User: The target is a pentatricopeptide repeat-containing protein from Pentapetalae.

Target sequence: MSRADSHCTPHAAAYALLVHGFCRNGFVLEALKVLRAMVGADMAPAADSRTRVYRSLLREARIGEAKELDAALRCVGDGGEGFGKVVNLLDRMIGNWVK

Starting minibinder: RRRRRRRRKKALKAGFPMMLREMREEIEASIRAEAAAAAASGGGGAALSEATIQAMVESQLESVERAFEEVLEDDEEEDEEEEEEEQ

This is the structural model for those sequences.
Amino acid sequence: MSRADSHCTPHAAAYALLVHGFCRNGFVLEALKVLRAMVGADMAPAADSRTRVYRSLLREARIGEAKELDAALRCVGDGGEGFGKVVNLLDRMIGNWVK
Amino acid sequence: RRRRRRRRKKALKAGFPMMLREMREEIEASIRAEAAAAAASGGGGAALSEATIQAMVESQLESVERAFEEVLEDDEEEDEEEEEEEQ
């Protein structure tokens, strides 16, 4: 009975596609910004998006950050808690990345 | 200063059409795979025409473009704030 309601929610899928495309093309910073927008809007990234970002961070030799982010994102998916923790982590990663 | 941000934004905009082309291929393959799976289960999957597949692909791409523009708007807002701080 909710198929008609989900017709108006393309943003989560669009954000996931951007994360995947940015990761493929080496725009990891932009992928982090998209994740930040998703979590800030209370949308939990799908497991596939988490995996792609994780692998991309490993390619950038950001192993500790990859592990911290992946762990934080897994907590978001279990009960809707932890969005604030993930947002704070992403803000730090994005700020450190440019600098 | 602003030149560095313009170069990064310019590079991102220049690369976005290629990203969209890659996304289109992935989206189309996914839609075709779902249609094939539906046909295998005896459903109405055979009803998907090429026109329908392309419409679904275009709809997804439009959503991606909107999400991209939202991310880009955040960068533009940041630039405006820096200009105000300089005054």

All structures and outcomes here are computed rather than measured, with each effect drawn from a comparison of predicted interfaces.

What do M19W, S63L, F68V and V71N do together?

Expert: The variant ranks far worse than the start and cannot be placed reliably on the target. In the starting binder, Met19 lies against target Gly21, Phe22 and Asn25, Phe68 against Leu18 and Phe22, and Val71 against Lys33 and Val34, while Ser63 only grazes Pro10 and Ala14. Disturbing so much nonpolar packing may be the cause.

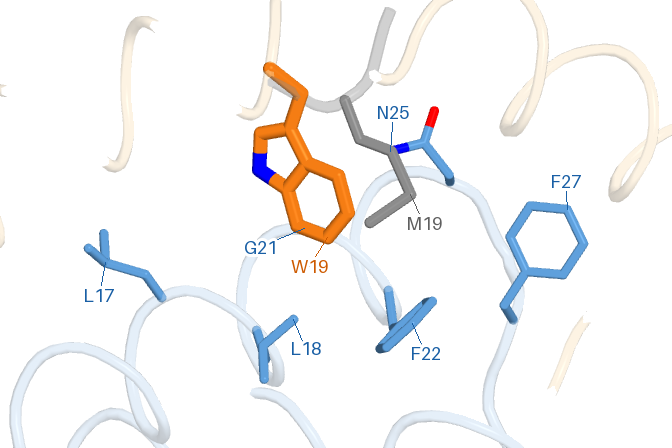
M19W near target Gly21, Phe22 and Asn25, with the old side chain gray, the new one orange and target residues blue. These views use one predicted model apiece and draw its polar contacts as dashes; a bond that most other predictions lack is treated as absent in the text.

User: What about A11R?

Expert: It ranks about the same, so the start remains the running best. In the binder's first helix, Ala11 has no stable contact, and the longer arginine only brushes target Phe27.

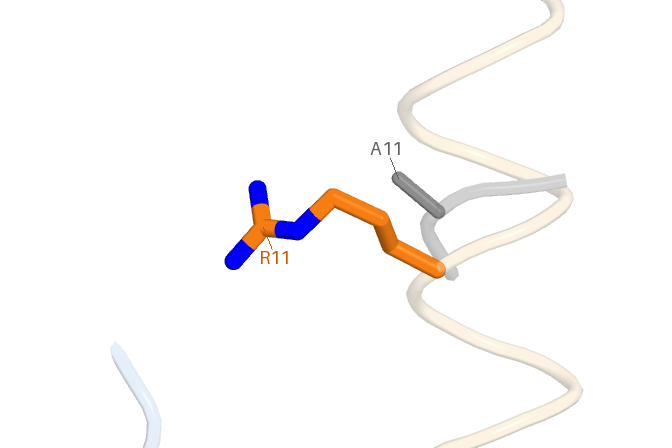
A11R, with no target residue near enough to draw.

User: And R8V, M18Q, M19N and E70W?

Expert: The calculation strongly disfavors them and finds no dependable pose. The binder gives up Arg8's salt bridge to target Glu30, Glu70's hydrogen bond to target Tyr15, and Met19's greasy side chain, while Met18 has no contact to lose. No single change can be blamed.

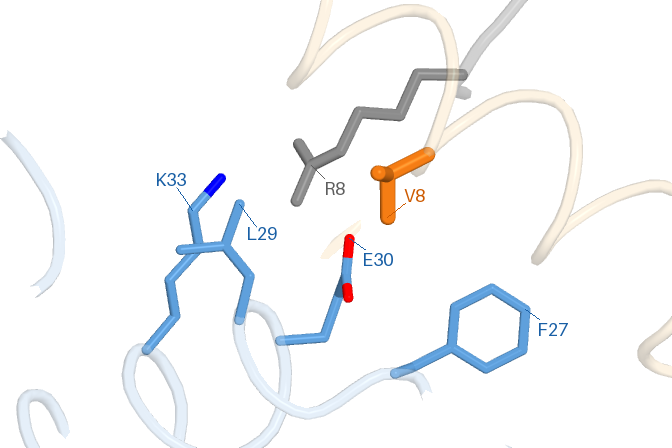
R8V laid onto the earlier pose, near target Leu29 and Glu30.

User: How do R8N, M19H, E22H and M23W fare?

Expert: Far worse, with the binder's position uncertain. Arg8 and Met19 are replaced again, along with Glu22, which skims target Arg24 and Asn25. Binder Met23 rests on target Leu17 and Leu18, where a rigid tryptophan may fit less easily than flexible methionine.

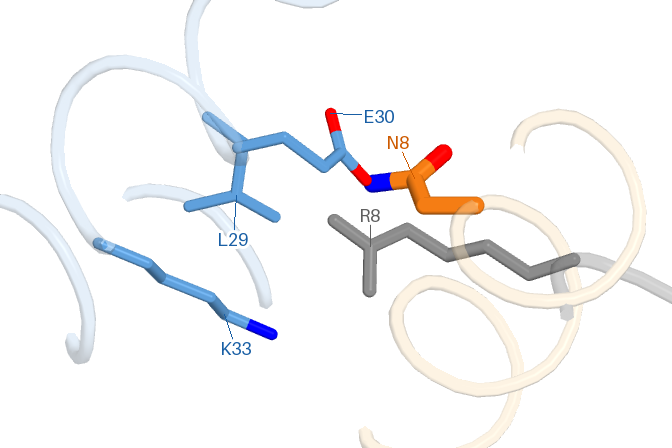
R8N laid onto the earlier pose, beside target Leu29, Glu30 and Lys33.

User: What does F16W do?

Expert: It ranks better and becomes the running best. Phe16, in the binder's first helix, hardly reaches target Leu18, whereas tryptophan settles against it. The larger ring probably covers more of this hydrophobic surface.

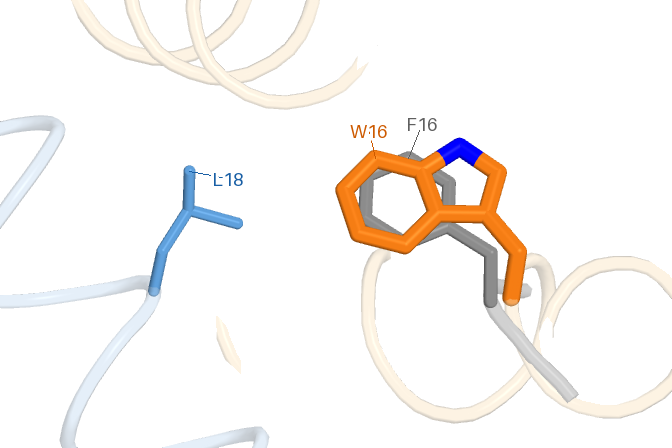
F16W beside target Leu18.

User: What happens with A11R, E25R, D74S and D75M?

Expert: The calculation favors the set, and all four are carried forward. Binder Arg11 now leans on target Phe27, and Arg25, like the glutamate before it, stays clear. In the second helix, Ser74 and Met75 lightly touch target Lys33, replacing aspartates with no steady contact in the preceding design. Binder Glu78 gains a salt bridge to Lys33, while Val71 leaves target Val34. A11R was neutral alone earlier, so it cannot simply take the credit.

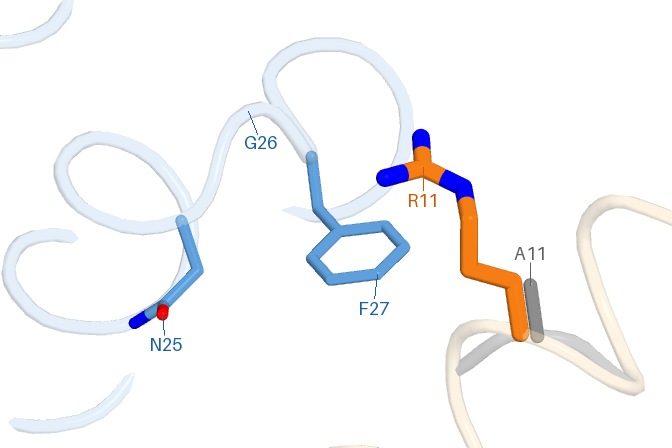
A11R near target Asn25, Gly26 and Phe27.

User: How about F68L?

Expert: This ranks worse than the running best. Phe68, in the binder's second helix, spans target Leu18 and Phe22, but leucine reaches only Phe22. Binder Arg8 also stops packing against target Glu30, and new contacts with target Val98 and Lys33 apparently do not compensate. The site may prefer an aromatic ring.

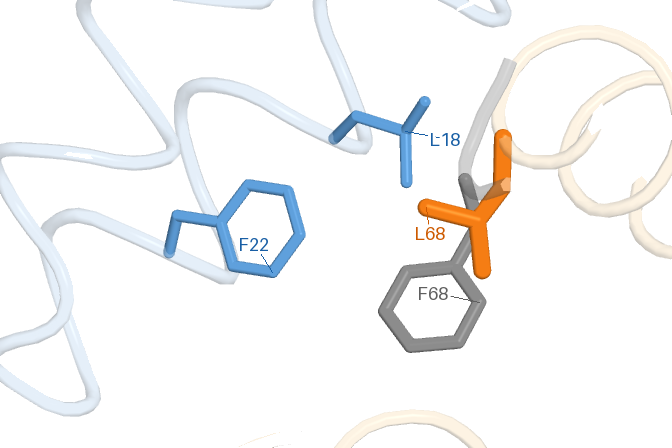
F68L beside target Leu18 and Phe22.

User: And R11F, F68N, M75L and E78S?

Expert: The variant is disfavored by the calculation. Binder Phe11 keeps the contact with target Phe27, and Leu75 sits closer to target Lys33 than methionine does. However, Asn68 loses target Phe22 and puts a polar group against Leu18, and Ser78 gives up the salt bridge to Lys33. Either loss could outweigh the gains elsewhere, which include a salt bridge from binder Glu22 to target Arg24.

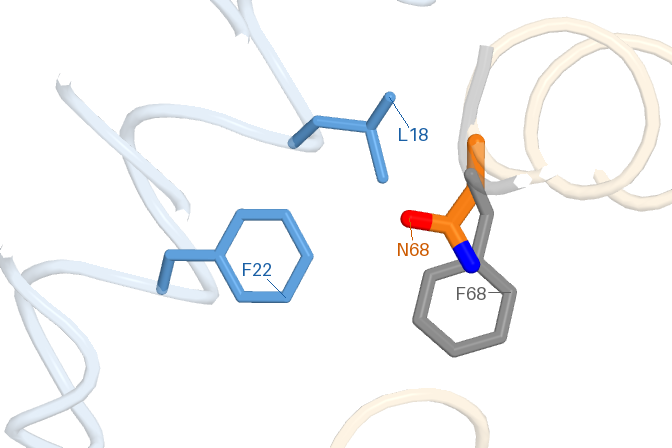
F68N beside target Leu18 and Phe22.

User: What comes of R11Y, W16L, I27W and S74N?

Expert: They rank far worse, and no convincing pose emerges. W16L shrinks the side chain on target Leu18, while I27W adds bulk where isoleucine already meets target Leu17. Both are plausible problems, but cannot be separated from the changes facing target Phe27 and Lys33.

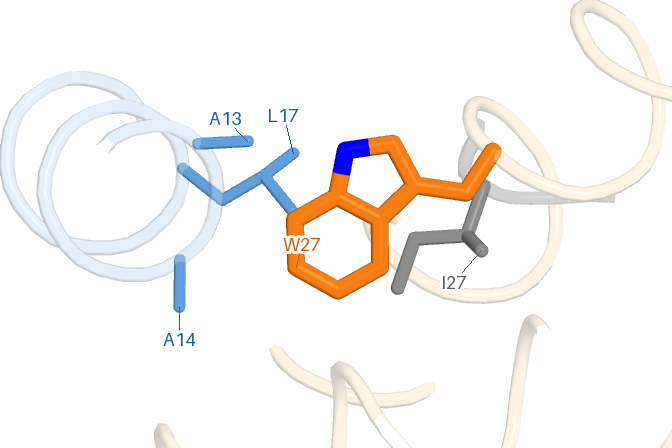
I27W laid onto the earlier pose, near target Ala13, Ala14 and Leu17.

User: Does E22T matter?

Expert: The ranking is essentially unchanged, and the change is not kept. Binder Glu22 only skims target Arg24 and Asn25, and threonine skims Arg24, so the charge seems dispensable.

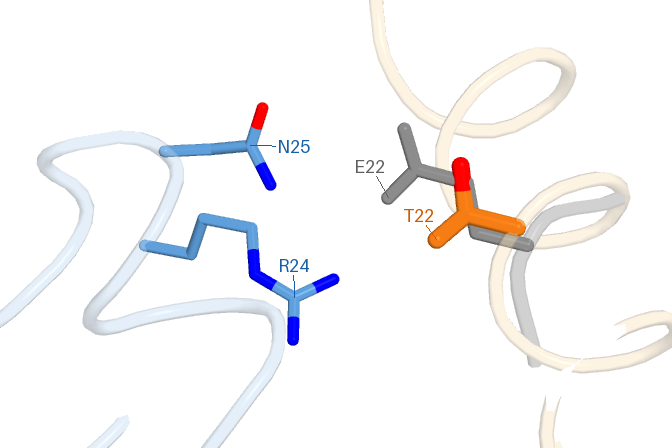
E22T near target Arg24 and Asn25.

User: What about E28I, S63T, F68Y and E70M?

Expert: This variant ranks better and is the new running best. Binder Ser63 rests on target Pro10, whereas threonine hydrogen-bonds to His11 and nestles against it, Ala14 and Tyr15. Binder Met70 trades glutamate's hydrogen bond to Tyr15 for nonpolar contact with target Val34 and Ala37, and Ser74 gains a hydrogen bond to target Lys33. Binder position 28 stays out of contact. Tyr68 retains a ring but only grazes target Leu18 and Phe22, so close packing there is evidently not essential. The gain may come from Thr63 and Met70, though neither is tested alone.

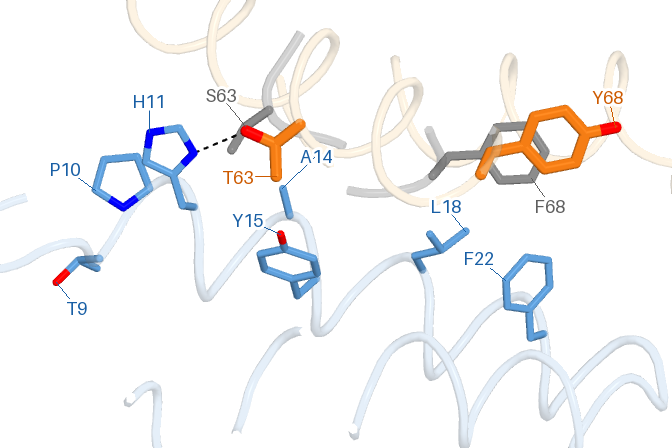
S63T and F68Y with target His11, Ala14, Tyr15, Leu18 and Phe22.

User: How do R8W, R11N, Q60H and M75D compare?

Expert: They are heavily disfavored, with no trustworthy pose. The binder loses both arginines lying on target Phe27, along with Arg8's salt bridge to Glu30. It also replaces Gln60, which contacts target Ala14, and puts a negative charge near Glu30 at position 75. Their separate effects are unknown.

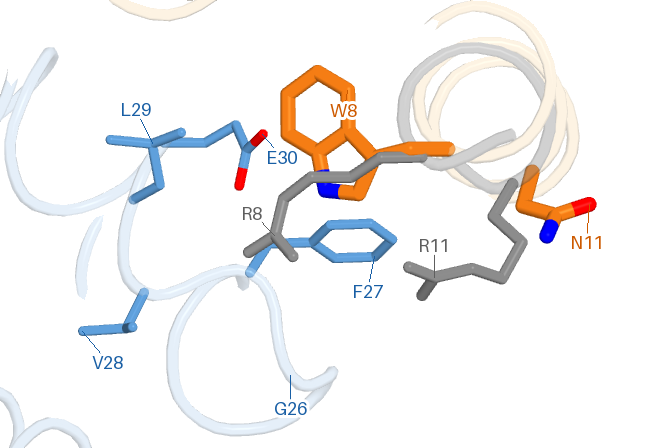
R8W and R11N laid onto the earlier pose, near target Phe27, Leu29 and Glu30.

User: And M23L, A35M, S59A and E78R?

Expert: The result ranks far worse. Binder Leu23 keeps target Leu17 but loses methionine's reach to Leu18. Binder Arg78 only brushes target Gly95, giving up glutamate's salt bridge to Lys33 and its contact with Val98. Binder positions 35 and 59 touch nothing either way. Other contacts shift too, with binder Trp16 leaving target Phe22. Poorer hydrophobic fit and the reversed charge could both contribute.

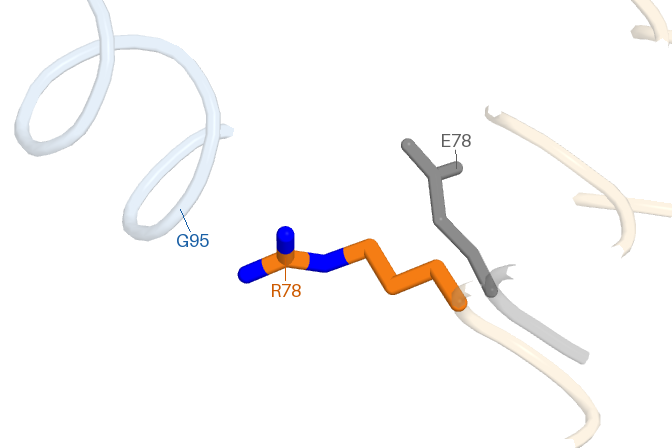
E78R near target Gly95, with the old binder laid onto the new pose.

User: What is the effect of I27V?

Expert: It ranks level with the running best, so Ile27 stays. The shorter valine hardly reaches target Leu17, and binder Trp16 loses target Phe22. A new salt bridge from binder Glu22 to target Arg24 may offset this.

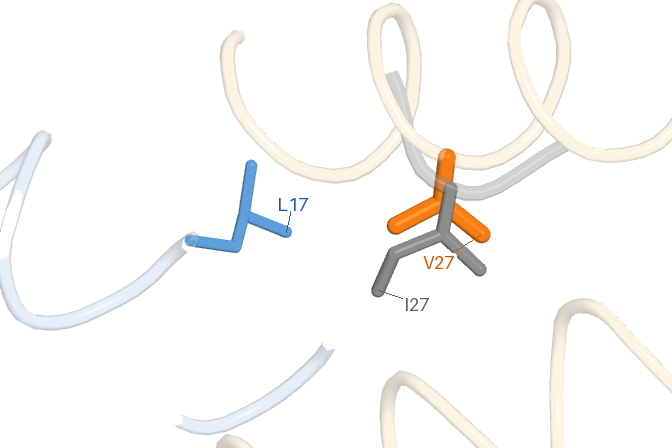
I27V beside target Leu17.

User: And M18F?

Expert: The calculation shows no real preference, and Met18 is retained. It has no steady contact, and phenylalanine merely grazes target Asn25, suggesting a peripheral position.

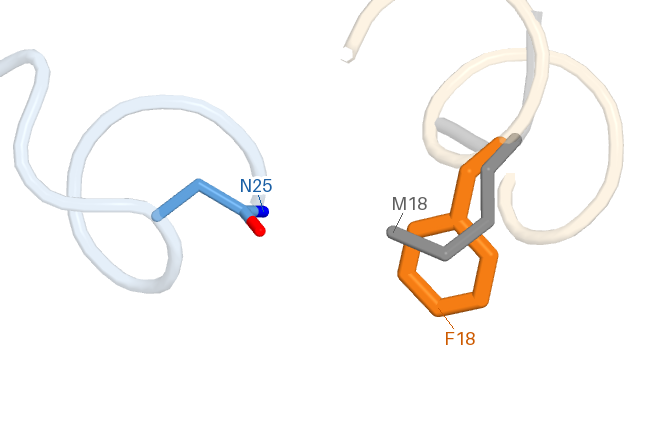
M18F near target Asn25.

User: What does R1S do?

Expert: It is favored by the calculation and joins the running best. Arg1, at the binder's N-terminus, lies against target Lys99, while serine makes no stable contact. Removing a positive side chain from beside another may relieve repulsion.

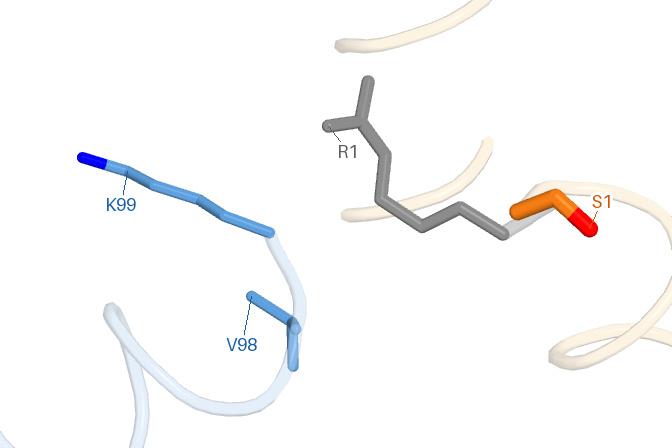
R1S near target Val98 and Lys99.

User: How about R8V, R11V, W16L and E26R?

Expert: The variant ranks far worse and has no reliable pose. The valines remove the long side chains on target Phe27 and the salt bridge to Glu30. Leucine replaces the large ring on target Leu18 and Phe22, and E26R reverses a charge beside target Leu17. The damage may be cumulative.

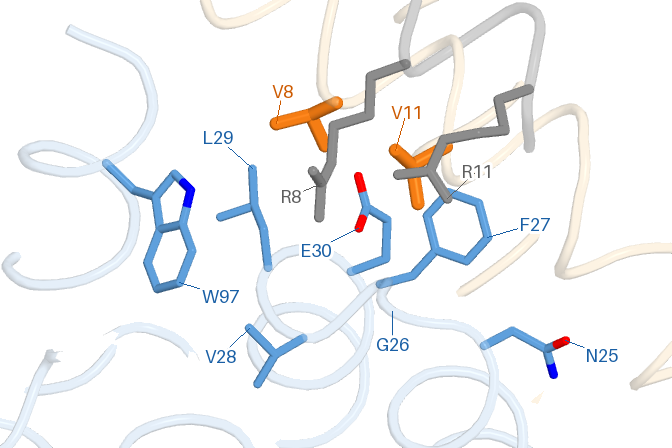
R8V and R11V laid onto the earlier pose, near target Phe27, Leu29 and Glu30.

User: Which design comes out best, and what does this target want?

Expert: The best carries R1S, A11R, F16W, E25R, E28I, S63T, F68Y, E70M, D74S and D75M. It ranks far better than the start, with a confidently predicted interface.

Final sequence: SRRRRRRRKKRLKAGWPMMLREMRREIIASIRAEAAAAAASGGGGAALSEATIQAMVESQLETVERAYEMVLESMEEEDEEEEEEEQ

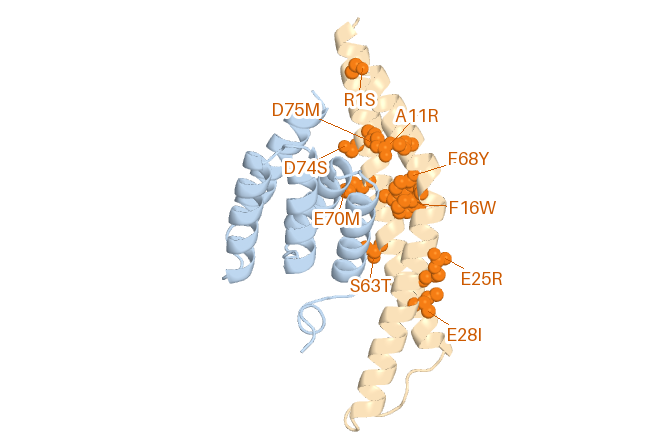
The final complex, with the target pale blue, the binder pale orange and side chains that differ from the start as orange spheres.

The predictions favor hydrophobic coverage of target Leu17, Leu18 and Phe22 by the binder's first helix, through Leu12, Trp16, Met19, Met23 and Ile27. The large ring at 16 has the clearest support, and valine is tolerated at 27. On the second helix, the favored combination has a small hydroxyl-bearing Thr63 at target His11, nonpolar Met70 at target Val34 and Ala37, and an aromatic residue at 68.

Around this patch, the predictions favor complementary polar groups: binder Arg8 with target Glu30, Arg11 lying on target Phe27, and Ser74 and Glu78 with target Lys33. Binder positions 18 and 22 appear more forgiving.

They disfavor arginine at binder position 1, near target Lys99, and leucine in place of the ring at 68. Every variant replacing binder Arg8, Met19, Met23 or Glu78 also ranks worse, though always alongside other changes, so the predictions support keeping these residues without showing that each is essential.